# Shaping a minibinder for a nicotinate-nucleotide adenylyltransferase

The binder covers a patch of loops and helices on a probable nicotinate-nucleotide adenylyltransferase from Actinomycetota. The target's loops present tryptophans, a tyrosine and a glutamate, while its helices add leucine, threonines and other charged groups.

Target sequence: MRRGIVGGTFDPPHLAHLVVGETAYRQMGLDVVTFIPAGAPWQKLARSVSDADDRWNMTLCAVDGVDYFVADDREVRRDGWSYTIDTLEELPGDDLVLILGADAASRLATWERAKDVLEAATIAVVPRPGTEKRLVEDSLSDADLVWLDAPLLDISGSELRRRARAGASVRFLVREAVWRYIEEHRIYD

Starting sequence of the 90-residue helical binder: SLLDFIKEKFKELGYASKLELYSEALEMVAKEIKKFVDEEEPKYDDLDALIKKAQKVVRALLVELQRPREIVAAIMEIVPEAVKYYLKNR

This is the structural model for those sequences.
Amino acid sequence: MRRGIVGGTFDPPHLAHLVVGETAYRQMGLDVVTFIPAGAPWQKLARSVSDADDRWNMTLCAVDGVDYFVADDREVRRDGWSYTIDTLEELPGDDLVLILGADAASRLATWERAKDVLEAATIAVVPRPGTEKRLVEDSLSDADLVWLDAPLLDISGSELRRRARAGASVRFLVREAVWRYIEEHRIYD
Amino acid sequence: SLLDFIKEKFKELGYASKLELYSEALEMVAKEIKKFVDEEEPKYDDLDALIKKAQKVVRALLVELQRPREIVAAIMEIVPEAVKYYLKNR
Repeated sequence: MRRGIVGGTFDPPHLAHLVVGETAYRQMGLDVVTFIPAGAPWQKLARSVSDADDRWNMTLCAVDGVDYFVADDREVRRDGWSYTIDTLEELPGDDLVLILGADAASRLATWERAKDVLEAATIAVVPRPGTEKRLVEDSLSDADLVWLDAPLLDISGSELRRRARAGASVRFLVREAVWRYIEEHRIYD
Repeated sequence: SLLDFIKEKFKELGYASKLELYSEALEMVAKEIKKFVDEEEPKYDDLDALIKKAQKVVRALLVELQRPREIVAAIMEIVPEAVKYYLKNR
């Protein structure tokens, strides 16, 4: 099975996450795209961030109804912080594709056990404003990179949280079910 | 500056040759220490409690950035002195 991996805080999961997953699914012929919300994001320790249960539930809402999207709670279930290599090693037998923004990919060579990450997964990269493709390619010259042709969506979790707390709507920047969850549970009041 | 202090401590721990490679991570650590201390210092009874929480925050940041365990450990040794430096010099 060829499995795409999209990690993130998902506070909230938003259209940029979903478009990246969809693009990878189509352009790389994936069987499934797995969205894995982070367990103990540094923002929770430094300031108020949504509960792990709420981020998990929003992730479920974000992928609901898409037959080839699944959510995986292994990182939110862990006692402690998760390195990406630890998560990849828990998925033996699948042909793994790690899906990253160009900014994250440009730093991958300096990650914990970076060589093992590159051995465990193909790296699919989403272009980002402010990060040159050559920078990423030079930093990972020994790796097989696949560039995704995705639209550039300027949507971030931190900006969505700021908008919601200011009383502005995030509807249509997230899926409808995620928006209803945010409203019903007053996640960003 | 706090960043210059952190960089110097990083070099003193034997990581001078890796300074360029991790300079962005060190910048983010400096910013996080400043923000954390400015927001949280009044809430803590003693310095050791403040430092321990600062270490937890910085560790979580570095793991999210996927920084190697060795580099995280080195920065954890720096955080106490960095917090003290910032409090004294802000």

All structures here are models of the complex, and all binding outcomes are predicted from them rather than measured. Each mutant is compared with the baseline, the best design so far. Every substitution is in the binder.

## K35E

What happens when K35, in the binder's second helix, becomes glutamate?

Result: Predicted binding is essentially unchanged. K35 sits near the target's R47, another positive charge, whereas E35 makes no lasting contact. Reversing the charge removes a possible repulsion but creates no salt bridge, and the starting design remains the baseline.

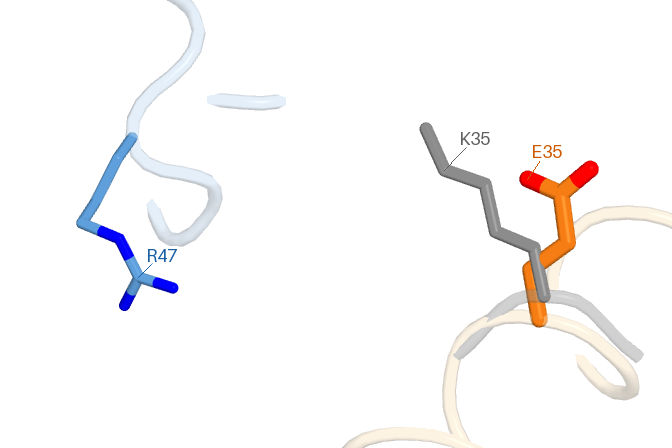
K35E is shown with the old side chain in gray, the new one in orange and target residue R47 in blue. These views use one predicted model apiece and draw its polar contacts as dashes; the discussion ignores those that don't recur across predictions.

## R69N

How does asparagine compare with arginine at position 69, in the fourth helix?

Result: The substitution is predicted to be harmless, though no improvement, and is not kept. R69 lies against the target's Y83 and E112 and forms salt bridges with D86 and E112. N69 instead hydrogen-bonds to Y83 and E112 and keeps the backbone bond to E112, while binder P68 loses touch with target W111. The new hydrogen bonds may make up for the lost charge pairing.

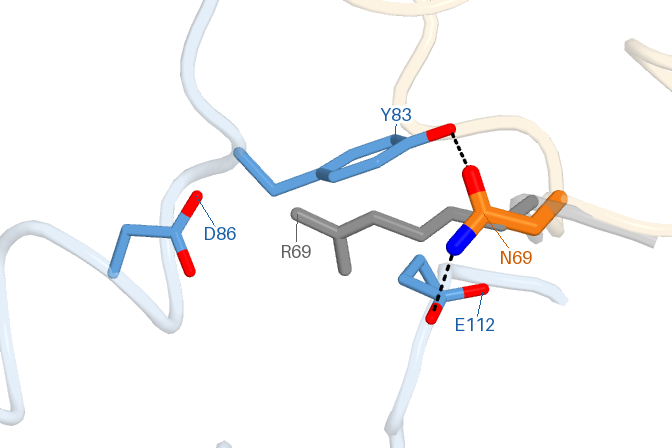
R69N is shown with target residues Y83, D86 and E112.

## P68L

What does leucine do in place of P68, in the loop before the fourth helix?

Result: It is predicted to diminish binding sharply, so proline stays. P68 rests against the target's W111 and E112. The mutant cannot be placed reliably on the target, leaving its contacts unknown. Leucine is bulkier and restrains the backbone less, and either difference could unsettle this loop.

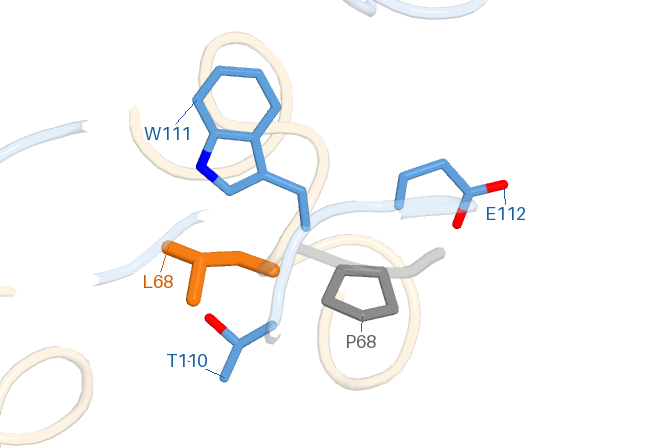
P68L is laid onto the earlier design's pose, beside target T110, W111 and E112.

## E32Y + E64F

What if E32 in the second helix becomes tyrosine and E64 in the third becomes phenylalanine?

Result: The predicted effect is neutral, and the baseline stands. Both glutamates touch the target's W42, and E64 hydrogen-bonds to it. The rings still touch W42, with Y32 also reaching target A46 and F64 reaching A38. The hydrogen bond disappears, as does binder P68's contact with W111, so gains and losses may cancel.

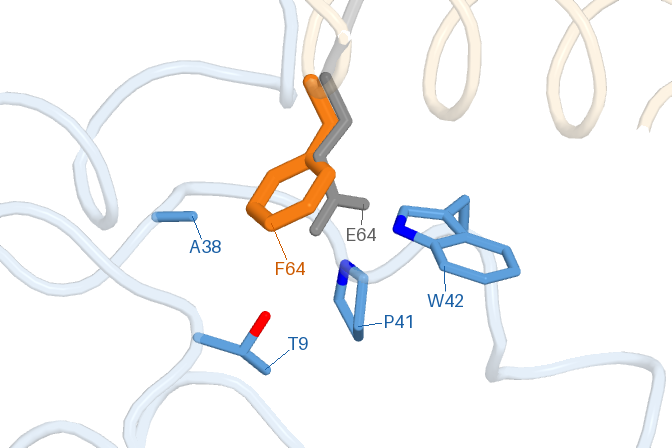
E64F is shown with target T9, A38, P41 and W42.

## E32D

Does shortening E32 to aspartate matter?

Result: Little change in binding is expected, and glutamate is retained. Aspartate has the same charge but no longer holds a contact with the target's W42, which suggests that this contact contributes little.

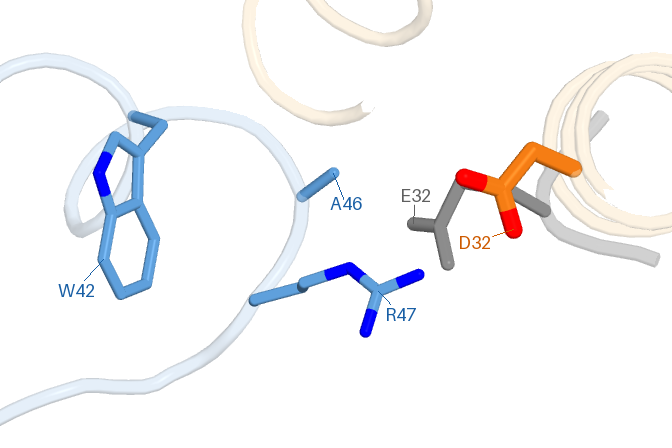
E32D appears with target W42, A46 and R47.

## E24W

How does the binder fare with tryptophan replacing E24 in the second helix?

Result: It is predicted to bind more tightly, and this mutant becomes the baseline. E24 lies against the target's R107 and forms a salt bridge with it. W24 keeps the contact without the charge pairing. A broad aromatic ring can pair well with arginine's flat, positive tip, which may be worth more here than a salt bridge competing with water.

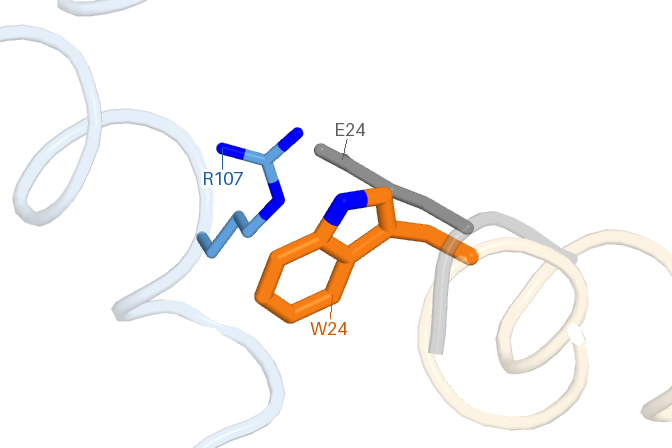
E24W is shown beside target R107.

## P68A

With W24 in place, what follows from changing loop residue P68 to alanine?

Result: The predicted effect is strongly negative, and the mutant is set aside. Proline contacts the target's W111 and E112, but the alanine version yields no trustworthy model of the complex. With its present neighbors, the loop may depend on proline's rigidity or packing.

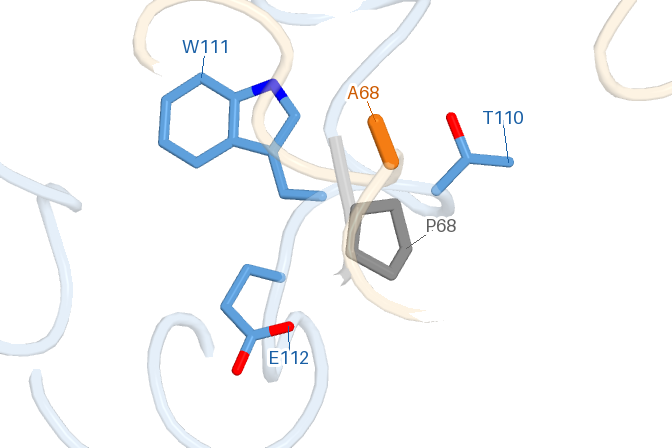
P68A is laid onto the earlier design's pose, with target T110, W111 and E112.

## Q66M

What happens if Q66, in the same loop, becomes methionine?

Result: The mutant is predicted to bind far more weakly and is dropped. Q66 nestles against the target's Y83, T84 and W111, hydrogen-bonds to T84's side chain and backbone, and pairs its own backbone with that of E112. The mutant has no dependable placement. Methionine is similar in size but lacks the amide, pointing to the T84 hydrogen bonds as a likely requirement.

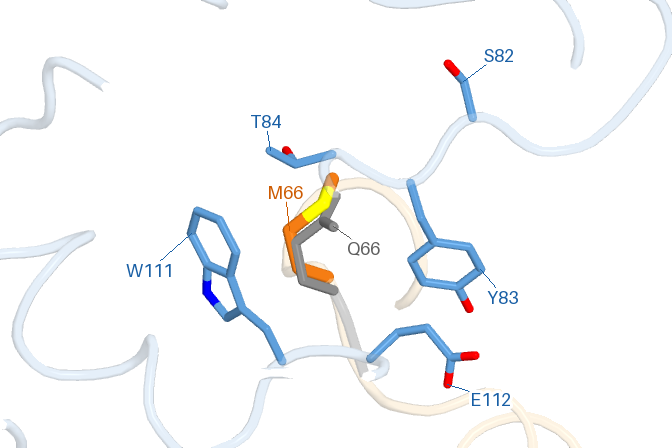
Q66M is shown among target S82, Y83, T84, W111 and E112.

## Q66A

How does a small side chain, alanine, do at position 66?

Result: This is expected to hurt binding badly, so glutamine stays. No convincing bound arrangement emerges. A methyl group cannot supply glutamine's hydrogen bonds to target T84, and presumably also fills less of the space by Y83 and W111.

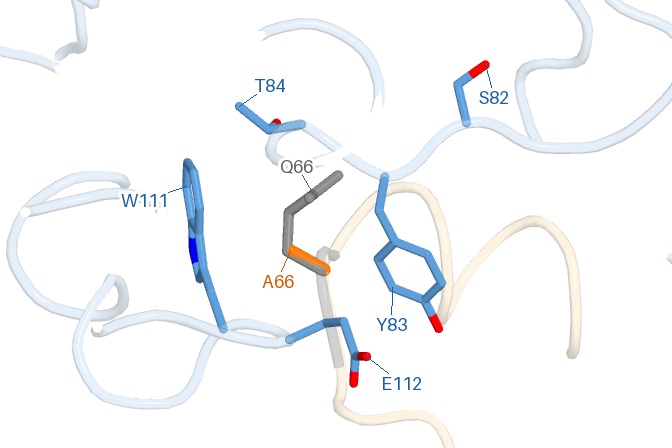
Q66A is shown with target S82, Y83, T84, W111 and E112.

## A60S + P68K

What comes of pairing serine at position 60, in the third helix, with lysine at loop position 68?

Result: The pair is predicted to be very harmful and is not adopted. In the baseline, A60 touches the target's W42 and W81, and P68 touches W111 and E112. The mutant's position on the target is uncertain. Both substitutions put polar groups where nonpolar ones meet tryptophans, but the loss cannot be assigned to either alone.

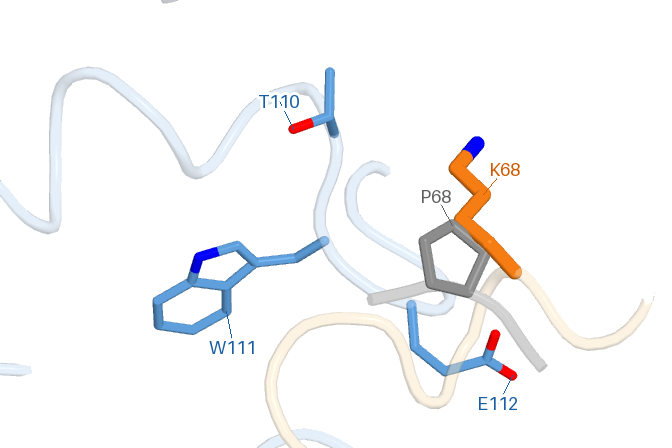
P68K is laid onto the earlier design's pose, near target T110, W111 and E112.

## E64S + R67I

What if E64 in the third helix becomes serine while loop residue R67 becomes isoleucine?

Result: Together they are predicted to boost binding, and both join W24 in the baseline. S64 gives up glutamate's packing and hydrogen bonds with target W42. I67 keeps the backbone hydrogen bond to target Y83 but loses arginine's contacts with T110. Meanwhile, binder Y22 gains a hydrogen bond to T110's backbone. The binder may settle more favorably there, although the mostly lost contacts do not readily explain the gain, and neither substitution is tested alone.

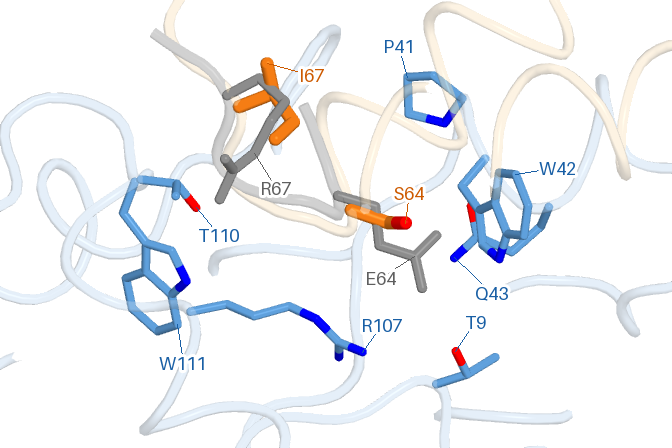
R67I and E64S are shown with target residues including W42, R107, T110 and W111.

## W24E + V63L

What is the effect of returning W24 to glutamate while changing V63, in the third helix, to leucine?

Result: Binding is predicted to stay about level, so the baseline keeps W24 and V63. E24 regains the salt bridge with target R107 but lacks tryptophan's contact with T110. L63 still touches target W81, adds a backbone hydrogen bond to it, and trades Y83 for W42. Binder L61 and Q66 lose their packing against W42 and T84, respectively. Leucine might offset the loss of tryptophan, but their effects cannot be separated here.

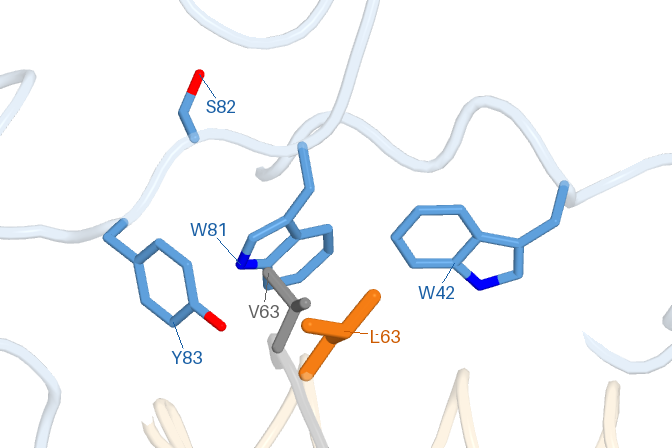
V63L appears with target W42, W81, S82 and Y83.

## E40T

Does threonine in place of E40, in the second helix, make a difference?

Result: It is expected neither to help nor to hurt, and is not carried forward. Neither residue has a persistent contact with the target, consistent with a position outside the interface.

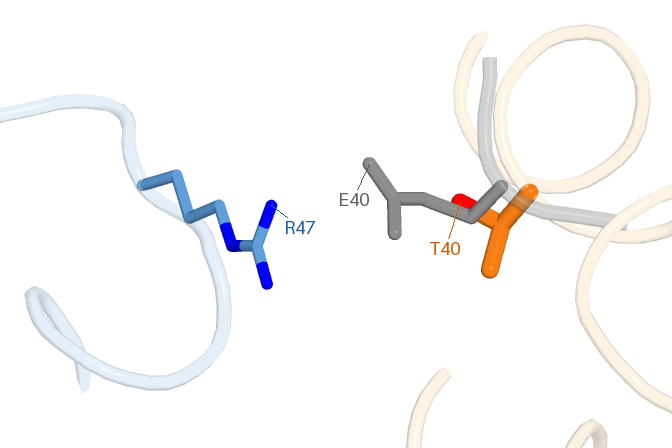
E40T is shown with target R47.

## K53S + A60F

How does the third helix respond to serine at 53 and phenylalanine at 60?

Result: Predicted binding hardly moves, and the baseline is unchanged. K53 only grazes target L45, and S53 makes no regular contact. A60 touches target W42, L45 and W81, whereas F60 touches V49 and W81. Binder L61 also loses W42. The large ring seems to be accommodated by exchanging contacts, with no net benefit for the pair.

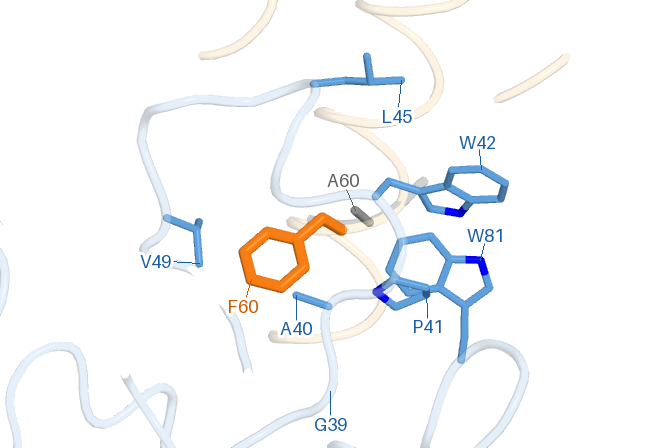
A60F is shown with target residues including W42, L45, V49 and W81.

## Q66S

What does serine, a short polar residue, do in place of loop residue Q66?

Result: Binding is predicted to be much weaker, and Q66 is retained. S66 preserves the contact with target W111 and the backbone pairing with E112, but loses the packing against Y83 and T84 and the hydrogen bonds to T84. Binder V57 and L61 also lose contact with target L45 and W42, respectively. Taken with methionine and alanine, this suggests that the site needs both glutamine's reach and its amide.

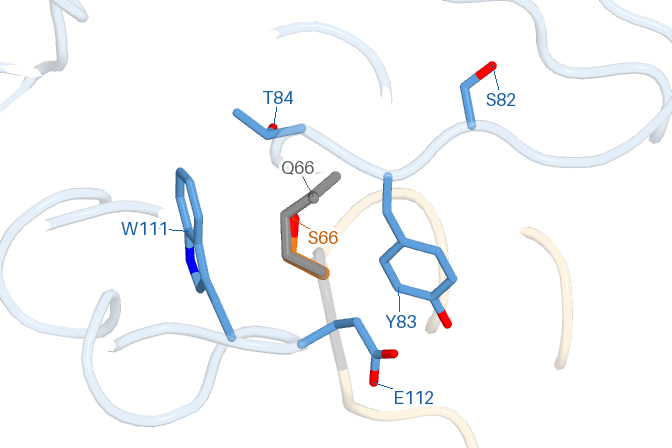
Q66S is shown among target S82, Y83, T84, W111 and E112.

## K53Q

What happens when K53, in the third helix, becomes glutamine?

Result: The predicted effect is negligible, so lysine stays. Either side chain just brushes target L45, and the charge appears unimportant. Binder L61 loses its contact with target W42 at no evident cost.

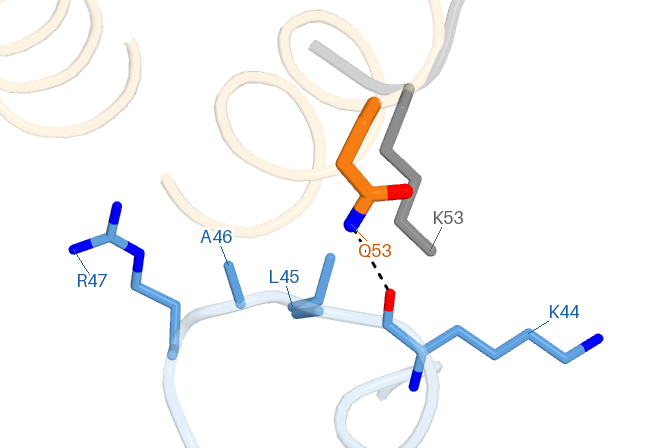
K53Q appears with target K44, L45, A46 and R47.

## L50F

How does phenylalanine compare with L50 in the third helix?

Result: The mutant is predicted to bind about as well as the baseline and is not kept. Neither side chain engages the target consistently. Binder K53 comes to rest against target L45, without a detectable benefit.

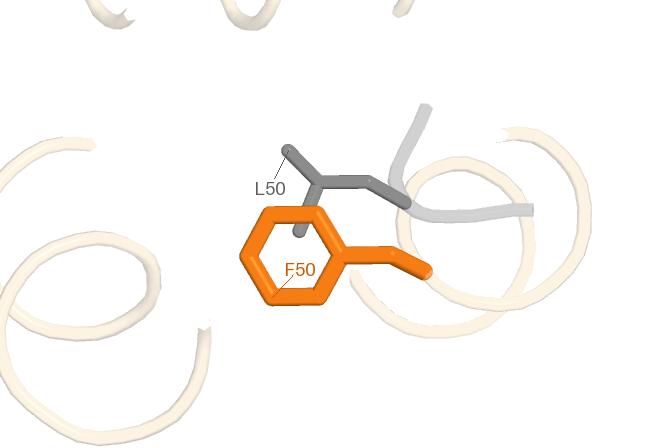
L50F is shown with no target residue close enough to be drawn.

## P68A

What does alanine at loop position 68 do in a baseline that now carries S64 and I67?

Result: Here it is predicted to be helpful, and the mutant becomes the baseline. Proline's packing against target W111 and E112 gives way to a hydrogen bond between the backbones of A68 and target T110, while binder L61 loses W42. Unlike proline, alanine has a backbone NH to donate, which may explain the new bond. The same substitution is predicted to be very harmful before E64S + R67I, so that pair plausibly lets the loop sit in a way that suits alanine.

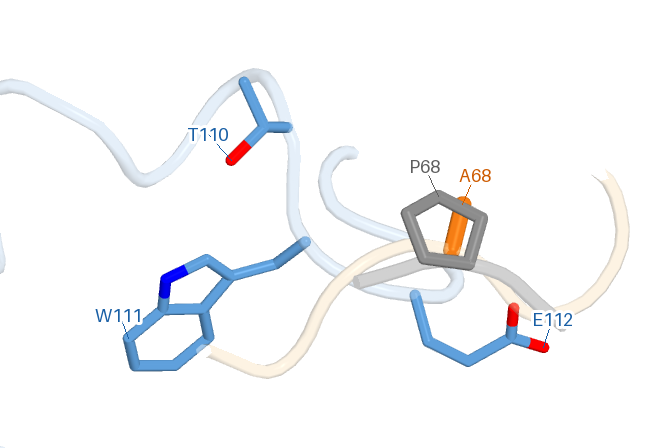
P68A is shown with target T110, W111 and E112.

## The best design and what the target favors

The best design carries E24W + E64S + R67I + P68A. It is predicted to bind far more tightly than the starting design, and its interface is modeled with confidence.

Final sequence: SLLDFIKEKFKELGYASKLELYSWALEMVAKEIKKFVDEEEPKYDDLDALIKKAQKVVRALLVSLQIAREIVAAIMEIVPEAVKYYLKNR

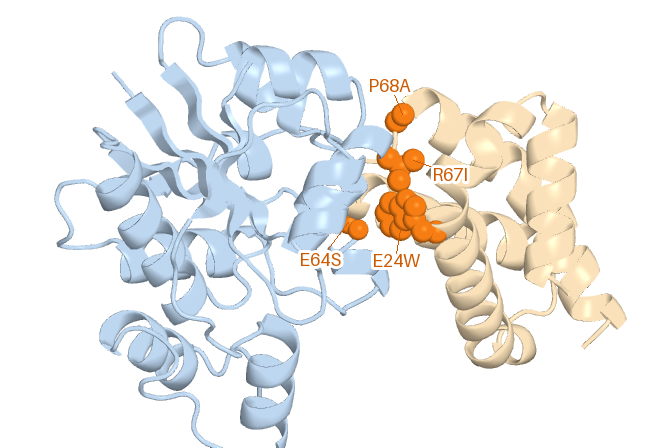
The whole final complex is shown with the target in pale blue, the binder in pale orange and side chains that differ from the start as orange spheres.

Above all, the predictions favor glutamine at binder position 66, where it hydrogen-bonds to target T84 and lies against Y83 and W111. Around it, binder residues 66 to 69 make backbone hydrogen bonds with target Y83, T110 and E112. At 69, either arginine's salt bridges or asparagine's hydrogen bonds appear to serve. Alanine is favored at 68 when S64 and I67 are present, whereas with E64 and R67 every mutant lacking the proline is predicted to bind much more weakly.

On one side of this loop, the predictions favor tryptophan at 24 against target R107, although glutamate does about as well when paired with L63. Binder L21 and Y22 cover target T110. On the other side, nonpolar A60 and V63, together with R59, meet the aromatic patch of target W42, W81 and Y83. Larger nonpolar residues at 60 and 63 are tolerated in the combinations tried, without a net gain.

The substitutions tried at binder positions 32, 35, 40, 50 and 53 offer little predicted benefit. The changes to avoid are shortening Q66, removing its amide, and replacing P68 without regard to the residues around it.